User: The target is a bacterial AtuA-like ferredoxin-fold domain-containing protein: MKKLYDIAHSRAGDKGNTLMLSLIPYNEQDYQLLCEKITAEKVKKHLEGIVEGKVIRYELPNISALQFVCYNAMGGGVTTSLSIDTHGKSLSYALLEMKVDM

The starting binder is a nanobody: QVQLQESGGGLVQAGGSLRLSCAASGSTFNIIVTGWYRQAPGKEREFVAGINSRGIIDYADSVKGRFTISRDNDTVYLQMNSLKPEDTAVYYCAALAWVLLGGRKLKNYWGQGTQVTVSS

Predicted complex (target, then binder):
Amino acid sequence: MKKLYDIAHSRAGDKGNTLMLSLIPYNEQDYQLLCEKITAEKVKKHLEGIVEGKVIRYELPNISALQFVCYNAMGGGVTTSLSIDTHGKSLSYALLEMKVDM
Amino acid sequence: QVQLQESGGGLVQAGGSLRLSCAASGSTFNIIVTGWYRQAPGKEREFVAGINSRGIIDYADSVKGRFTISRDNDTVYLQMNSLKPEDTAVYYCAALAWVLLGGRKLKNYWGQGTQVTVSS
Repeated sequence: MKKLYDIAHSRAGDKGNTLMLSLIPYNEQDYQLLCEKITAEKVKKHLEGIVEGKVIRYELPNISALQFVCYNAMGGGVTTSLSIDTHGKSLSYALLEMKVDM
Repeated sequence: QVQLQESGGGLVQAGGSLRLSCAASGSTFNIIVTGWYRQAPGKEREFVAGINSRGIIDYADSVKGRFTISRDNDTVYLQMNSLKPEDTAVYYCAALAWVLLGGRKLKNYWGQGTQVTVSS
């Protein structure tokens, strides 16, 4: 069993309480595997506690990427979160800790 | 729950050094990233340095080359060299962790802070 950080990288961004996480495989051949295994439901469960709202997954096949838009995130319930993740890096690291059944 | 305890703050002259420590304890947990933040009076809390579970490190531009973050088991250190008066702040340890007791949830935890004062 592997972790996402073994096969992909991630970047995080935010706008207010909305967290945006990219997931981009190092090898494009793994894109379909990510689409199959890394669903919005699994990401929501994985980030439960910080992400209180829904997670919507967007597929960006032209660049072999997934993007997760996570609503009501960043703790505290304010539009300008002061969490440890104000720079977005901690939550991209958290996403990459997901296990992938390969 | 995770408890974070900072130590090592104090008064130092400009050009001097301090070493801060952050010890994590508590219930069963998996820490993803531990970091240092600081807040001077009247200013917003700002990121200083962080280290994740894989040993990847990041620094704020204002402290690069002067501060060094490291980890030994459950303790994270911040070595602060060449201190300047503008480094004067309360320094907070923070951690993003999965807390496993009572169901797995991702949470932020903050220490109480330790004062660092750099005199000219």

Where do they meet?

Model: The site spans the target's helical Y5, H46, L47, K89 to L91, Y93, A94 and E97, and loop residues E48 to I50, S83 and I84. The nanobody, numbered sequentially, uses all three CDRs and some framework. Every structure, gain, loss and tie here is a computational estimate, not a measurement. Each replacement is made on the template, the best design so far.

User: Does R to K at position 104 improve predicted binding?

Model: No, it makes it worse. In CDR3, R104 hydrogen-bonds to the target's H46, while lysine yields no reliable pose. Both are positive, so arginine's reach or hydrogen-bonding geometry probably matters.

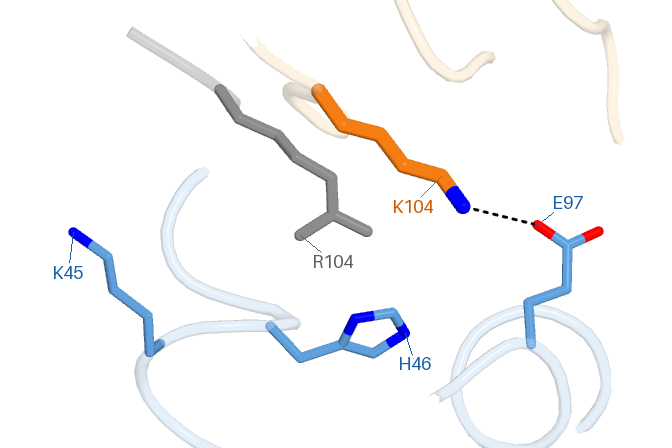
R to K at 104 near target K45, H46 and E97, with the old side chain gray, the new orange and the target blue. Each close-up shows one of several predicted models, with close polar atoms joined by dashes; only those that persist from model to model count as bonds in the text.

User: Does N to F at position 52 reduce predicted binding?

Model: No, it increases it. Both residues at this CDR2 position lie against the target's Y93, but phenylalanine offers a broad nonpolar face that plausibly suits the tyrosine better. The binder's I56 now meets Y93 too. F52 joins the template.

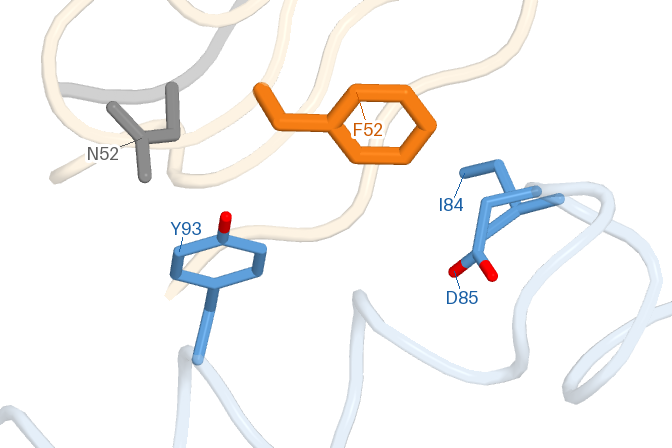
N to F at 52, with target I84, D85 and Y93.

User: Is complex formation favoured or disfavoured by F to H at position 52?

Model: Disfavoured, in the model. Histidine still touches the target's Y93, but the pose moves and framework Y37 loses its packing on the target's I84. A smaller, more polar ring seems a poorer fit.

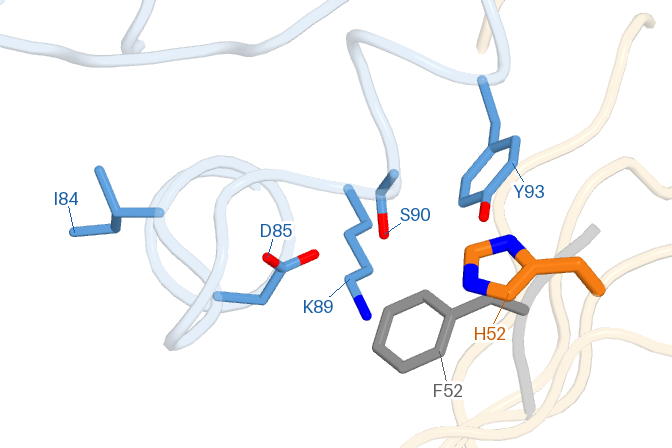
F to H at 52, with target I84, D85, K89, S90 and Y93.

User: How does L to Y at position 96 rank against the template?

Model: Below it in predicted binding. In CDR3, L96 rests on the target's S90. Tyrosine also reaches I50 and L91, but the binder shifts and its Y37 no longer packs against the target's I84. The ring may be too bulky.

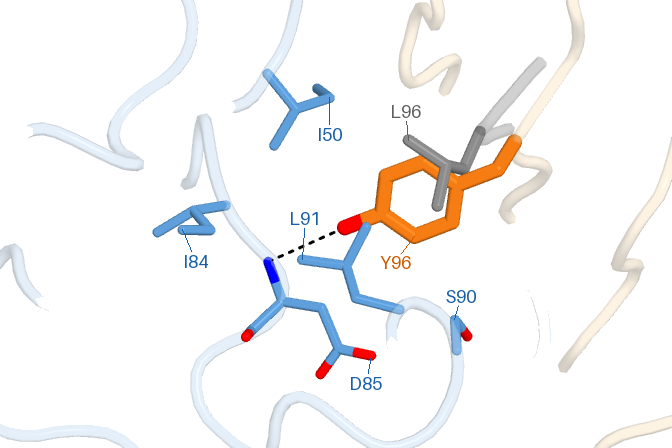
L to Y at 96, with target I50, I84, D85, S90 and L91.

User: Does L to Y at position 106 improve computed binding?

Model: No, it makes it far worse. This CDR3 leucine pairs its backbone with the target's E48 and I50 and packs against I50. No dependable pose emerges with tyrosine, whose ring may not fit where the backbones pair.

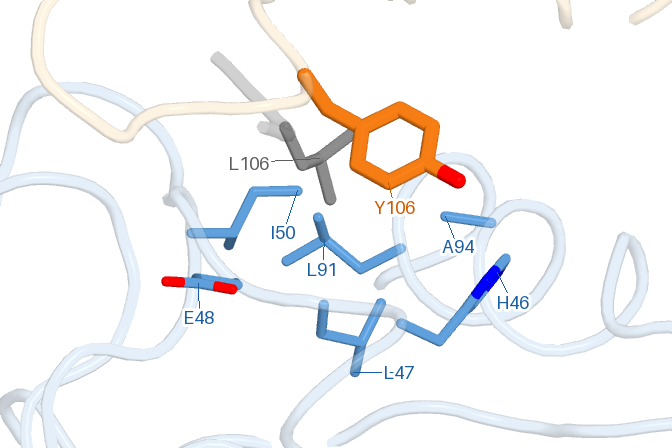
L to Y at 106, with target H46, L47, E48, I50, L91 and A94.

User: Does I to E at position 56 reduce modelled binding?

Model: No, it increases it. In CDR2, isoleucine merely leans on the target's Y93. Glutamate keeps that contact, hydrogen-bonds to Y93 and forms a salt bridge with K89. These gains apparently outweigh losing binder V33's contact with target S90 and binder L106's backbone bond to target I50. Framework Y37 also swaps its packing from target I84 to L82. E56 is carried forward.

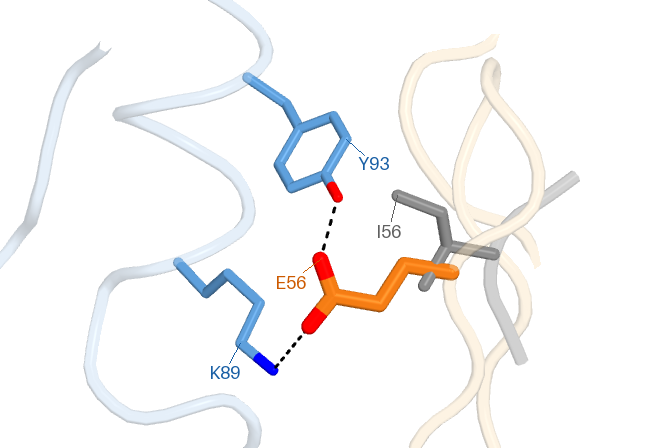
I to E at 56, with target K89 and Y93.

User: Is the complex favoured or disfavoured by R to H at position 54?

Model: Strongly disfavoured, by prediction. Either residue at this CDR2 position touches the target's Y5, so that contact alone doesn't explain it. Elsewhere, binder Y37 leaves target L82, and binder W98 loses a hydrogen bond to the backbone of target H46. Arginine's length or charge may help seat the binder.

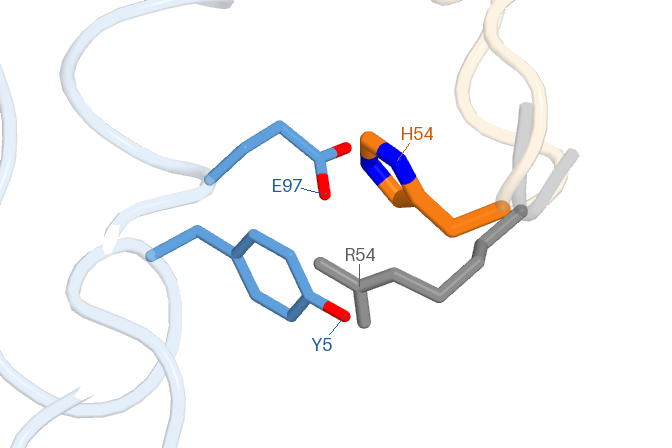
R to H at 54, with target Y5 and E97 and the old binder overlaid on the new pose.

User: Where does F to L at position 52 rank?

Model: Far below the template in predicted binding. F52 by now nestles against the target's T86, K89, S90 and Y93. Leucine retains only Y93, and binder W98 loses its bond to target H46. Hydrophobicity alone seems insufficient without the broad ring.

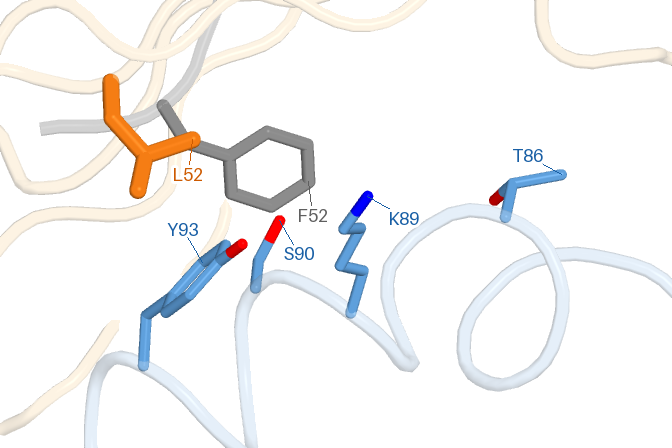
F to L at 52, with target T86, K89, S90 and Y93.

User: Does N to R at position 30 improve predicted binding?

Model: No, it's roughly neutral, so N30 stays. In CDR1, asparagine hydrogen-bonds to the target's E97. Arginine makes a salt bridge there but also approaches the target's positive K3, and the effects may cancel.

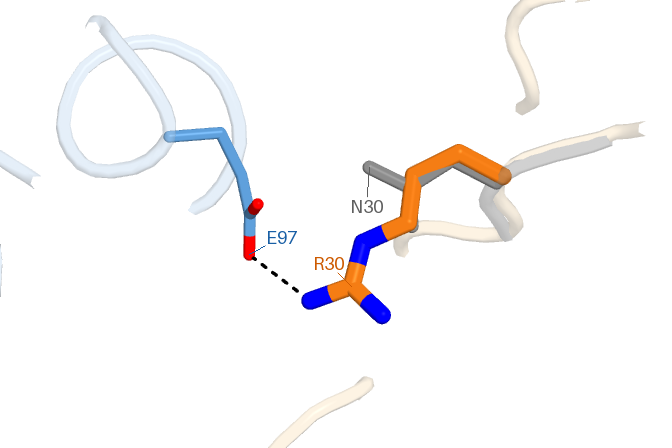
N to R at 30, with target E97.

User: Does F to R at position 52 reduce computed binding?

Model: Yes, sharply. The ring's packing across the target's T86, K89, S90 and Y93 gives way to an uncertain pose. A flexible, positive side chain probably sits badly beside K89.

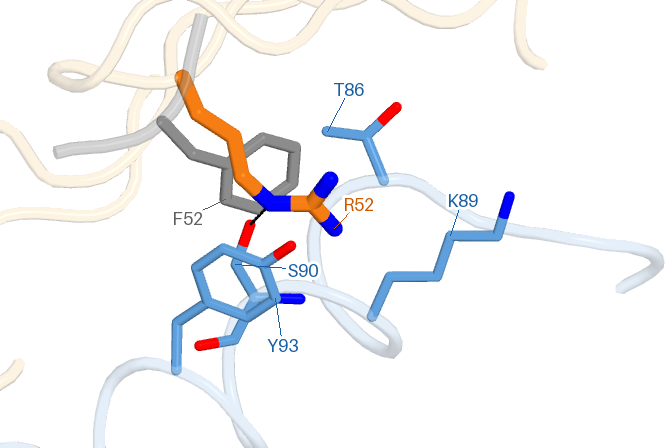
F to R at 52, with target T86, K89, S90 and Y93.

User: Is complex formation favoured or disfavoured by L to G at position 106?

Model: Heavily disfavoured, and the model finds no convincing pose. Glycine could in principle keep the backbone bond to the target's E48, but it has no side chain to cover I50 and may loosen the loop.

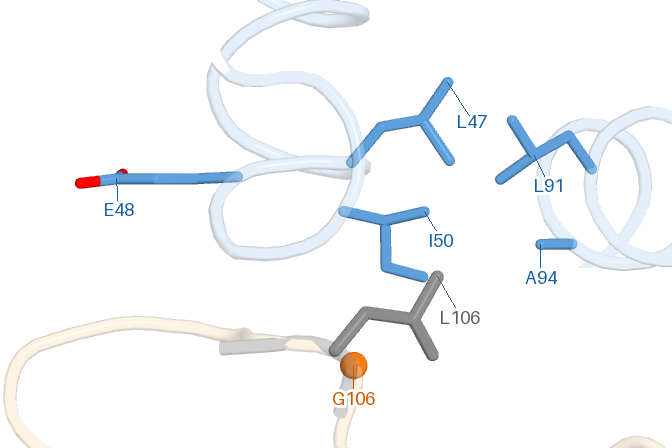
L to G at 106, with target L47, E48, I50, L91 and A94.

User: How does L to P at position 106 rank?

Model: Far below the template in predicted binding, again without a settled pose. Proline lacks an amide hydrogen and constrains the backbone, which likely disrupts pairing with the target's E48. With tyrosine and glycine, this suggests that both side-chain fit and backbone shape matter.

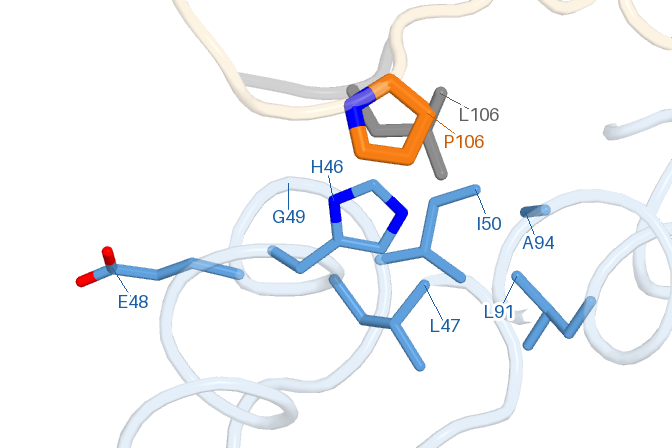
L to P at 106, with target H46 to I50, L91 and A94.

User: Does W to E at position 98 improve modelled binding?

Model: No, it makes it worse. This CDR3 tryptophan covers the target's H46, A94 and E97 and bonds to the H46 backbone. Glutamate gives that up and puts negative charge beside E97, while binder R104 nears the like-charged target K99. New packing by binder L106 on target L47 and A94 apparently cannot compensate.

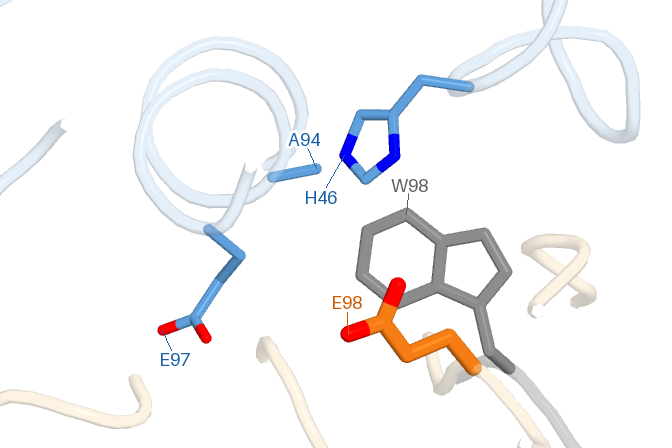
W to E at 98, with target H46, A94 and E97.

User: Does I to V at position 32 reduce predicted binding?

Model: No, it increases it. In CDR1, isoleucine touches the target's S90, Y93, A94 and E97, and valine only Y93 and A94. Binder L106 gains target L47, while binder K105 loses target G49. The smaller residue may let the binder settle better, though the contacts don't establish that. V32 enters the template.

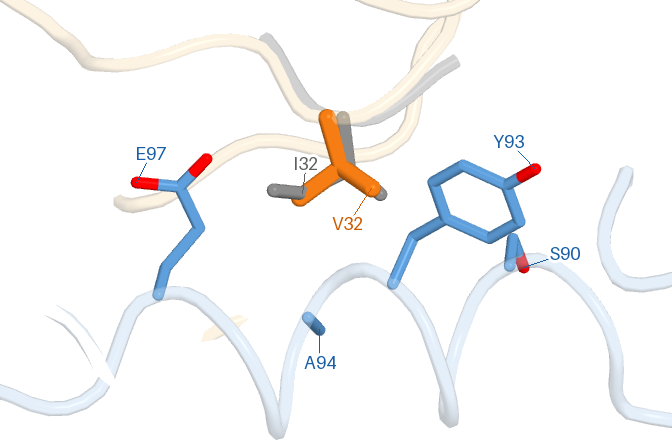
I to V at 32, with target S90, Y93, A94 and E97.

User: Is the complex favoured or disfavoured by K to R at position 107?

Model: Neither; predicted formation is essentially unaffected, and K107 stays. Both side chains at this CDR3 position only graze the target's I50, so the swap probably has little to act on.

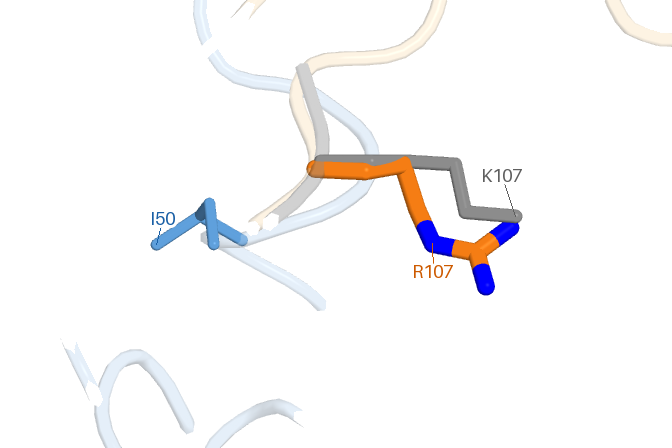
K to R at 107, with target I50.

User: How does A to M at the binder's position 94 rank?

Model: Below the template in computed binding. Neither residue, at the base of CDR3, touches the target consistently. Binder F47 and N108 gain contacts with target T86 and V78, respectively, which leaves the decline unexplained.

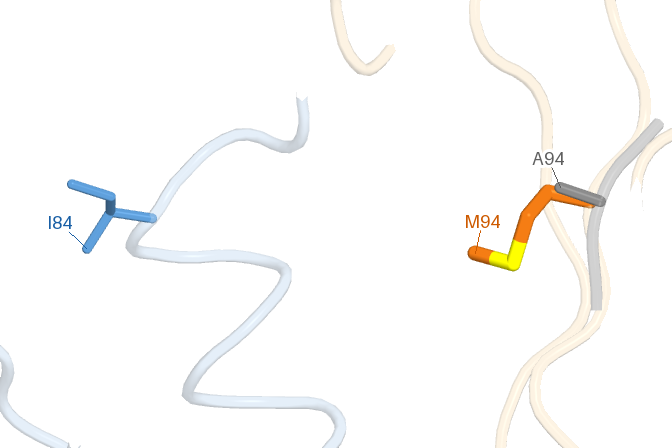
A to M at binder position 94, with target I84.

User: Does R to N at position 54 improve predicted binding?

Model: No, it makes it worse. Arginine lies against the target's Y5, whereas the shorter asparagine touches Y93 instead. As with histidine, losing a long, positive side chain seems costly.

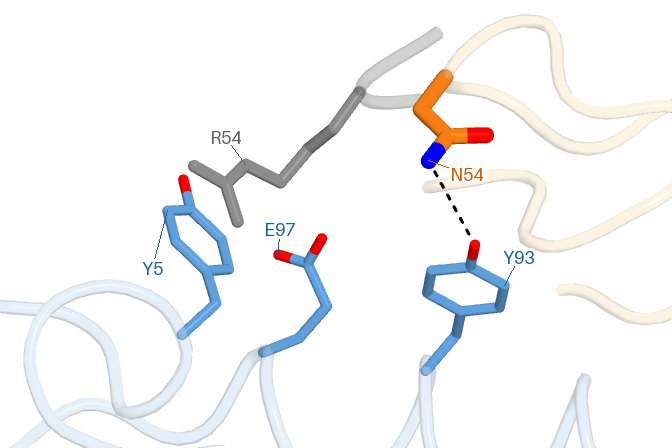
R to N at 54, with target Y5, Y93 and E97.

User: Does A to V at the binder's position 94 reduce modelled binding?

Model: No, binding holds in the prediction, and alanine stays. Valine reaches the target's L82, where alanine has no lasting contact, without evident benefit. The position seems to tolerate a compact side chain better than a long methionine.

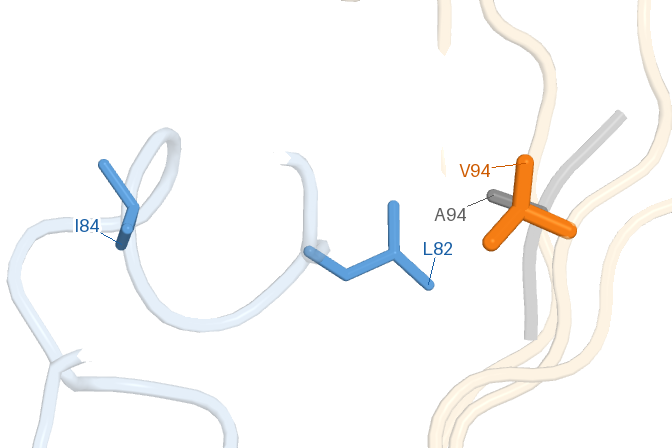
A to V at binder position 94, with target L82 and I84.

User: Is complex formation favoured or disfavoured by L to P at position 96?

Model: Strongly disfavoured in the model. Leucine packs against the target's I50 and S90, while proline gives no trustworthy pose. It may both remove that packing and distort CDR3.

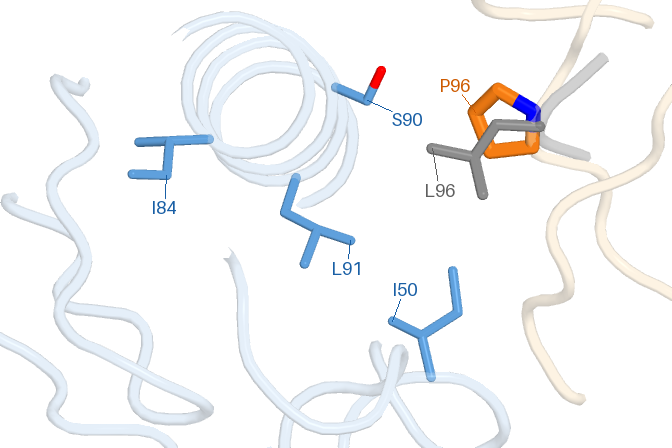
L to P at 96, with target I50, I84, S90 and L91.

User: Which design is best overall?

Model: The one combining F52, E56 and V32: QVQLQESGGGLVQAGGSLRLSCAASGSTFNIVVTGWYRQAPGKEREFVAGIFSRGEIDYADSVKGRFTISRDNDTVYLQMNSLKPEDTAVYYCAALAWVLLGGRKLKNYWGQGTQVTVSS

Its predicted binding is far better than the starting nanobody's, with moderate confidence in the interface.

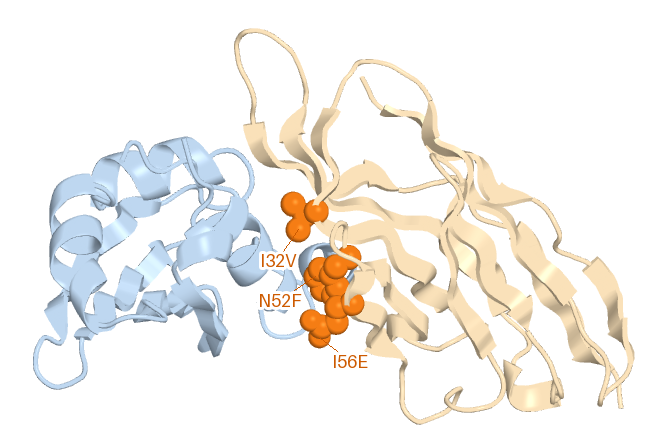
The final complex, with the target pale blue, the binder pale orange and the changed side chains as orange spheres.

User: What does this target want from a binder?

Model: Around the target's K89, S90 and Y93, the predictions favour a nonpolar aromatic ring at binder position 52 and glutamate at 56, with the untested D58 also pairing with K89. They prefer valine to isoleucine at 32, against target Y93 and A94, and arginine at 54, against Y5.

In CDR3 they favour leucine at 96 against target I50 and S90, tryptophan at 98 across H46, A94 and E97, arginine at 104, and leucine at 106, whose backbone pairs with target E48 and I50.

They argue against tyrosine or proline at binder positions 96 and 106, glycine at 106, negative charge at 98, positive charge at 52, shorter residues at 54 and methionine at 94. Extra contacts alone do not guarantee better predicted binding.